Q: What is the starting design, and how does it sit?

A: The target is a SnoaL-like domain-containing protein from Actinomycetes: MSEEIDLPAVLSELLFGDESTEPLETTLDRLITPTFVQRINGAVYDRVAYIPHVREMRQLVVGGGELTVLEQFSAGSTIAGRYLFRMVPAQGPGMTFESHLFARVEAGRIDRLVEVARQTEDGDFLSAS

The starting design is a 75-residue minibinder with three helices: GRRRRRRRLLRWLRRYLRSVRKLRGEPDGKKKIKQMRDFLRFFEPQFAEEERPLVRRAERLVERAIEELEKREKQ

The two are predicted to dock like this:
Amino acid sequence: MSEEIDLPAVLSELLFGDESTEPLETTLDRLITPTFVQRINGAVYDRVAYIPHVREMRQLVVGGGELTVLEQFSAGSTIAGRYLFRMVPAQGPGMTFESHLFARVEAGRIDRLVEVARQTEDGDFLSAS
Amino acid sequence: GRRRRRRRLLRWLRRYLRSVRKLRGEPDGKKKIKQMRDFLRFFEPQFAEEERPLVRRAERLVERAIEELEKREKQ
Repeated sequence: MSEEIDLPAVLSELLFGDESTEPLETTLDRLITPTFVQRINGAVYDRVAYIPHVREMRQLVVGGGELTVLEQFSAGSTIAGRYLFRMVPAQGPGMTFESHLFARVEAGRIDRLVEVARQTEDGDFLSAS
Repeated sequence: GRRRRRRRLLRWLRRYLRSVRKLRGEPDGKKKIKQMRDFLRFFEPQFAEEERPLVRRAERLVERAIEELEKREKQ
């Protein structure tokens, strides 16, 4: 209850942060717990596996990334929501993914992310009102 | 529905592959094309299951472009 976080801001910093300003491991120490686990589309990443996975994603999305909140709700230590992630590679056209996720928060850090994400077509989901 | 999503995915993939073809003639083209291959591979699990074979086909086309460039370097 008293340990609320701004989940969209946290996710944006995790996924689209710049290692030249802060090392990824330092960012993760602030934002996720030592026991962190992510499940996304059946793949499971604990903290050790999550670091290289996010680093690779950041290196691939050099053209930029953007998060749009479609819906978000909080109850106790859980935040649930729907988000659009725009992923722009260094070369070629960008791609958008819709994510439905549940986040569990412990002491101001994310301890668990459970996600289903799916590529979506540009224009079909930009009307989030 | 699924038919419309597939057609839009095909259009996106054609744009993507056009970029690959353009890069074949550029300095550092192979490095950039490898980045484009890695992008598709990284995000492939985030496509609908019925769309993944099409994404994998595009990955193979990008891989062939890389192989062609590597062959040229060994000549």

All structures and binding changes here come from computation, not experiment. Binder helix 1 lies along the target's P93–M95 stretch and reaches its E121. Helix 2 sets F39, F42 and F43 against a hydrophobic patch that includes the target's M57, L60, M87 and F97.

Q: The first mutant has I33V and D38R. What happens?

A: Binder I33 has no steady target contact, and D38 grazes target L60. Predicted binding is improved, and this becomes the parent sequence. R38 forms a salt bridge with E56, hydrogen-bonds to Q59 and rests against L60. Replacing an acid with a base near E56 probably helps, though the swaps come together.

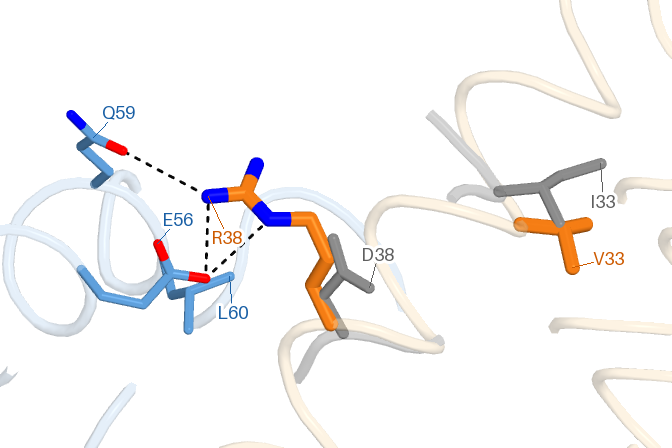
D38R and I33V by target E56, Q59 and L60, with old side chains gray, new ones orange and target residues blue. These views use one predicted model apiece and draw its polar contacts as dashes; the text follows the consensus of the predictions, so the two can differ.

Q: What about R15Q with L23D?

A: In binder helix 1, R15 lies against target P93 and L23 brushes Q91. Predicted binding is greatly reduced, with no reliable pose. Losing arginine's long side chain or adding an acid could be responsible.

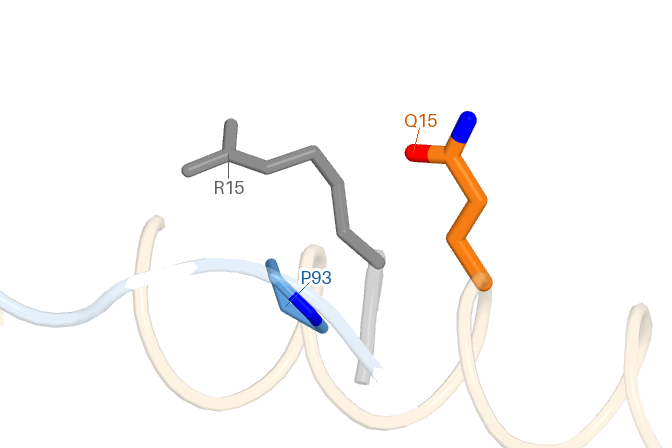
R15Q laid onto the parent's pose, with target P93.

Q: And R11E with M36V?

A: Binder R11 forms a salt bridge with target E121, and M36 contacts Q91. This pair is expected to reduce affinity. V36 still reaches Q91, but E11 loses the bridge, and W12 loses its hold on P93 and G94. Charge reversal near E121 may unsettle helix 1.

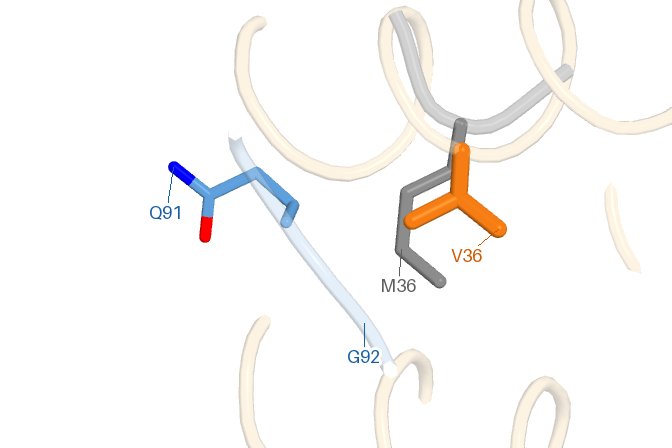
M36V with target Q91 and G92.

Q: How do R8V and R52N fare?

A: Binder R8 rests on target E121, while R52, in helix 3, hydrogen-bonds to N41's backbone. Predicted binding falls sharply. No dependable pose emerges, so either lost arginine could matter.

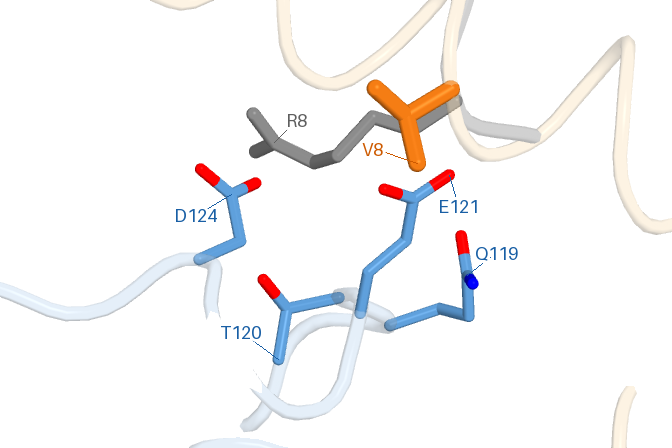
R8V laid onto the parent's pose, with target Q119, T120, E121 and D124.

Q: What do L23I and Q35R do?

A: Binder L23 skims target Q91, and Q35 skims L60, A90 and Q91. Predicted binding is essentially unchanged. I23 settles against Q91 and R35 hydrogen-bonds to Q59's backbone, while R15 leaves P93. These gains and losses may cancel.

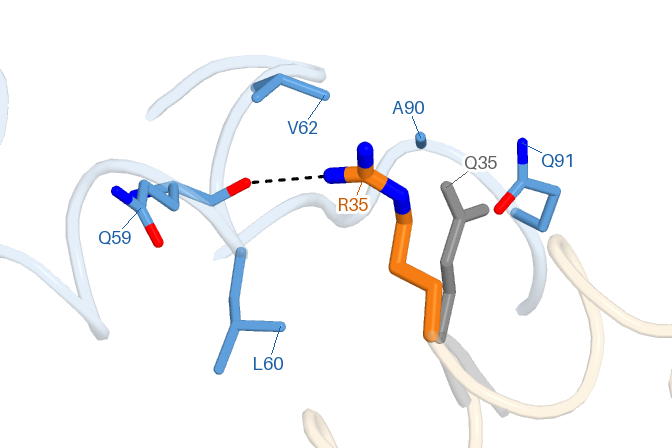
Q35R with target Q59, L60, V62, A90 and Q91.

Q: Suppose L23D comes with L9N?

A: Binder L9 and L23 lightly touch target Q119 and Q91, respectively. Little change in affinity is expected. Both replacements stay at the fringe. Since D23 is tolerated here, R15Q becomes the likelier cause of the earlier loss.

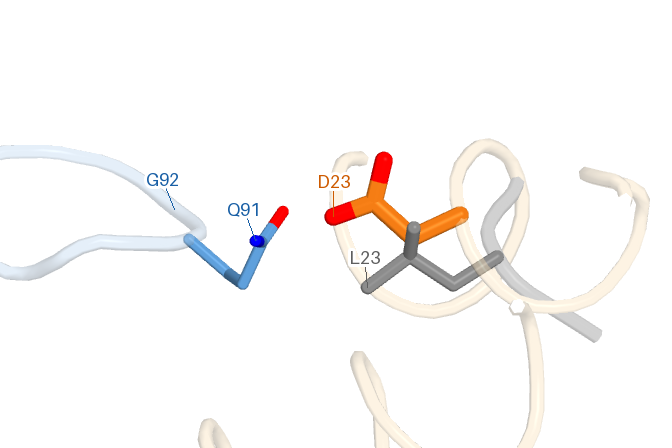
L23D with target Q91 and G92.

Q: What about Q46T and E49Q?

A: Binder Q46 contacts target I40 and F97 and has a backbone hydrogen bond with N41; E49 has no steady partner. The swaps are expected to enhance affinity, and both enter the parent sequence. T46 sits against A117 and R118 and pairs backbones with Q119, while Q49 stays free. Compact, branched threonine may suit this strand edge, though removing E49's charge could contribute.

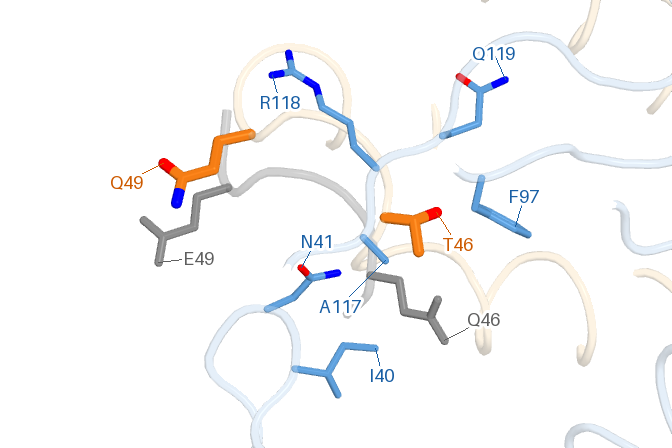
Q46T and E49Q with target I40, N41, F97, A117, R118 and Q119.

Q: And R7E with K71R?

A: Neither binder residue has lasting contact with the target. Predicted binding stays about level. The replacements make none either, which probably explains the tolerance.

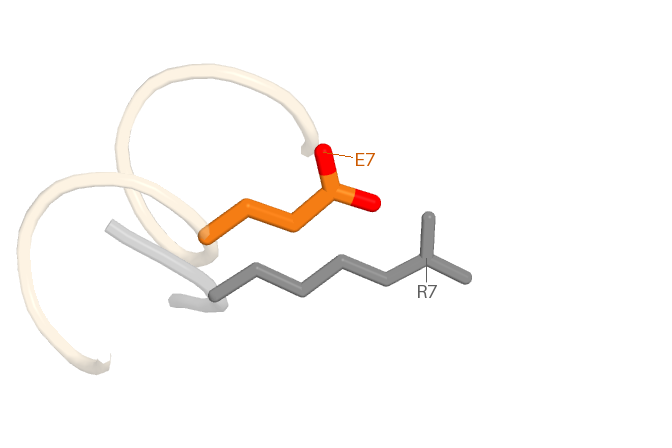
R7E, with no target residue close enough to draw.

Q: How does R8Q with T46S turn out?

A: Binder R8 grazes target T120 and E121, and T46 lies along A117–Q119. A large reduction in affinity is expected. The pose shifts, bringing Q8 near target F73 and S46 into a hydrogen bond with T78. Arginine's charge or threonine's methyl group may help hold the original placement.

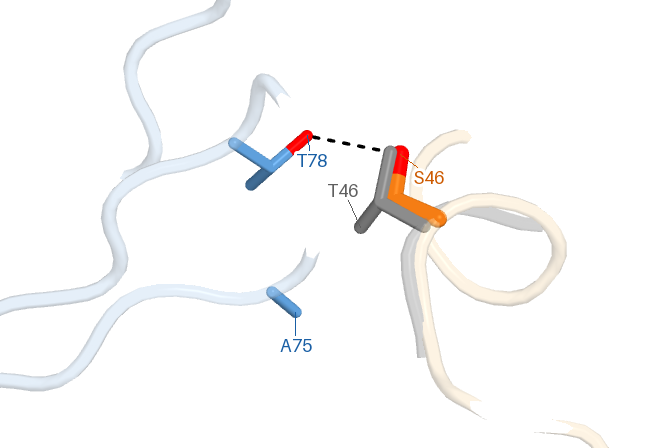
T46S, with the old binder laid onto the new pose, by target A75 and T78.

Q: What comes of L23V and A48E?

A: Binder L23 contacts target Q91, and A48, in the loop after helix 2, just reaches R118. Predicted binding hardly moves. V23 loosens from Q91, while E48 gains a salt bridge with R118. Such a bridge may add little if water competes for both charges.

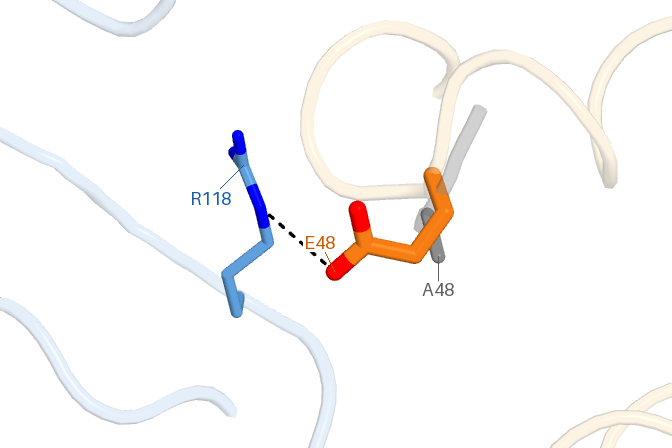
A48E with target R118.

Q: And Y16W with R38Q?

A: Binder Y16 leans on target P93, and R38 engages E56, Q59 and L60. Predicted binding is strongly reduced. W16 spreads across P89, G92 and P93, while Q38 trades the E56 salt bridge for a hydrogen bond and loses Q59. This fits a preference for positive charge at 38, although tryptophan's bulk could also hurt.

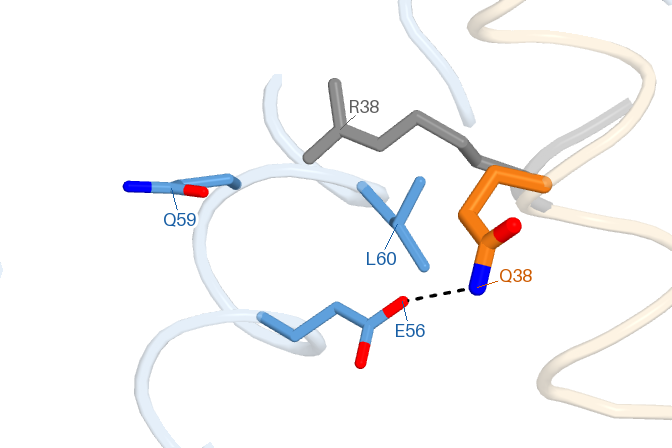
R38Q with target E56, Q59 and L60.

Q: What about G1S and F42V?

A: Binder G1 has no steady contact, while F42 covers target H53, E56, M57 and L60. Predicted binding is improved, so both swaps join the parent sequence. S1 stays free, and V42 keeps all those partners except H53. Binder L9 now engages Q119, and R11 bridges to E121. The smaller side chain may let the helices seat better, though its effect is not isolated.

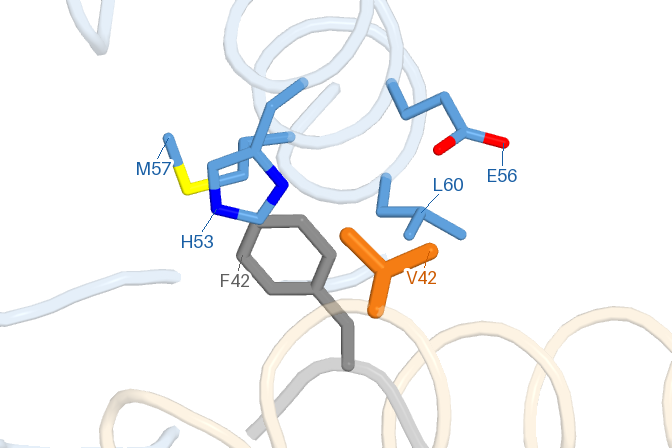
F42V with target H53, E56, M57 and L60.

Q: How do W12P and E51S fare?

A: Binder W12 lies on target P93 and M95 and hydrogen-bonds to G94's backbone. E51 contacts R118 and Q119, including a backbone hydrogen bond from Q119. These swaps are expected to reduce affinity substantially. P12 contacts only Q119, and S51 has no steady partner. Proline removes the indole and probably distorts helix 1, while serine may be too short.

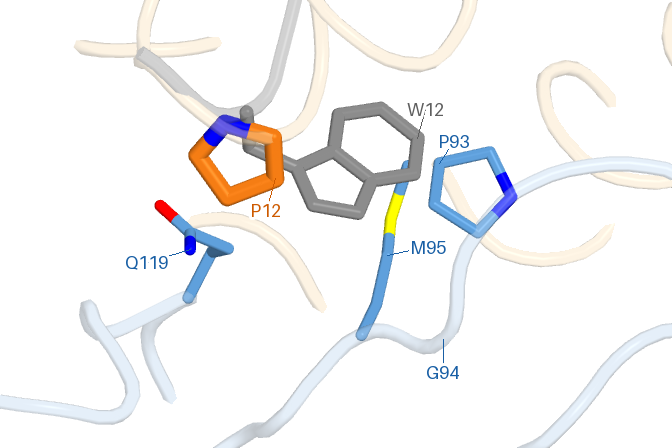
W12P with target P93, G94, M95 and Q119.

Q: And Q35Y with M36A?

A: Binder Q35 brushes target L60, A90 and Q91, and M36 rests against Q91 and G92. Predicted binding drops steeply, leaving no trustworthy pose. Tyrosine may crowd the target loop, or alanine may leave it unsupported.

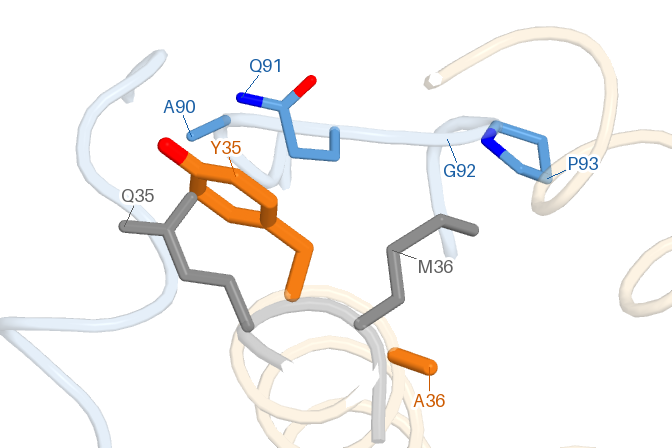
Q35Y and M36A laid onto the parent's pose, with target A90, Q91, G92 and P93.

Q: What do R5Q and Q49M do?

A: Binder R5 presses against target R118 despite their like charges, and Q49 grazes N41. Predicted binding is about the same. Q5 hydrogen-bonds to R118 and Q119, and M49 remains peripheral. The contacts do not explain why relieving the repulsion brings no gain.

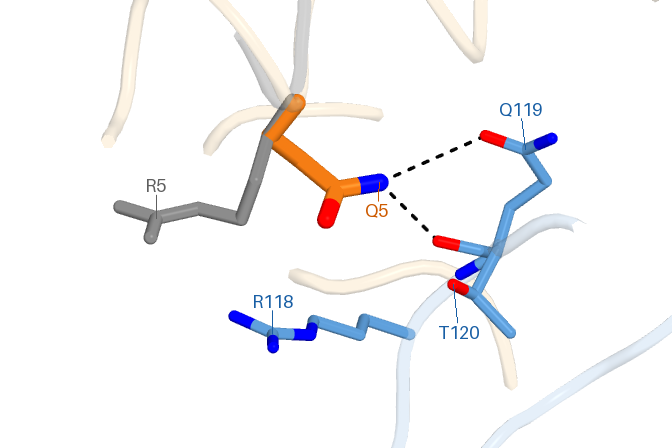
R5Q with target R118, Q119 and T120.

Q: And R5D with Q49H?

A: The parent's R5 and Q49 again sit by target R118 and N41. Affinity is expected to be reduced. Neither replacement holds a target contact. Aspartate may be too short to reach R118, though H49 could share responsibility.

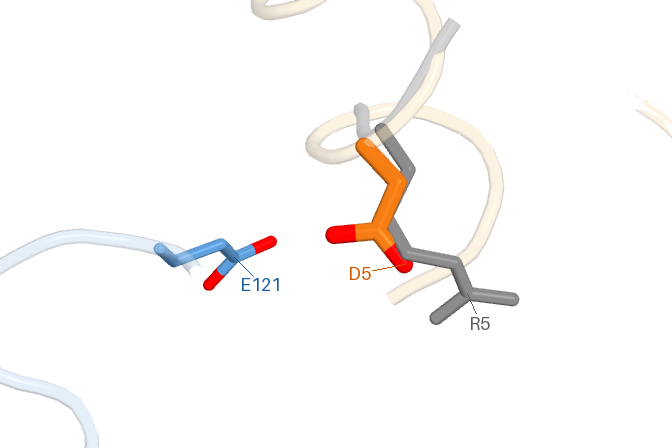
R5D, with the old binder laid onto the new pose, by target E121.

Q: Which design is best overall?

A: The parent sequence carrying G1S, I33V, D38R, F42V, Q46T and E49Q has far better predicted binding than the start, with a confidently modelled interface: SRRRRRRRLLRWLRRYLRSVRKLRGEPDGKKKVKQMRRFLRVFEPTFAQEERPLVRRAERLVERAIEELEKREKQ

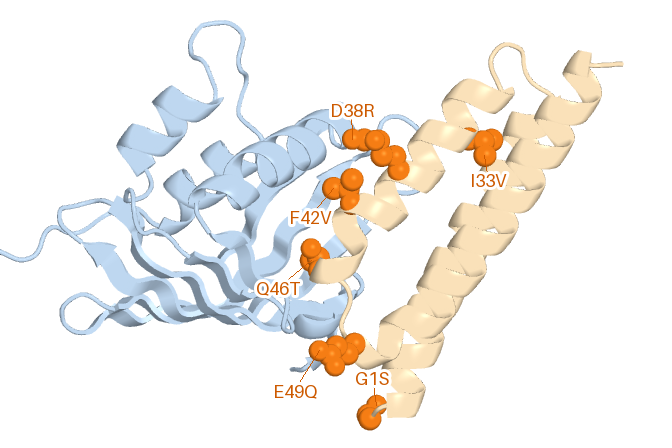
The final complex, with the target pale blue, the binder pale orange and the changed side chains as orange spheres.

Q: What does this target want from a binder?

A: The predictions favor aromatic binder residues at 39, 43 and 47 over the target's M87, M95 and F97 patch, with a compact valine at 42 against M57 and L60. They favor W12, R15 and Y16 around target P93, M36 beside Q91, and threonine at 46, where the binder's backbone hydrogen-bonds to the target. Binder arginines suit the acidic spots: 38 by E56, and 8 and 11 by E121 and D124. Binder E51 and R52 add bonds to the target's backbone.

Because the swaps come in pairs, individual preferences remain inferences. The predictions argue against proline in helix 1, removing those arginines, or combining bulk at 35 with a small residue at 36. Binder positions 7, 23 and 71 appear tolerant, and extra polar contacts at the rim do not reliably improve predicted binding.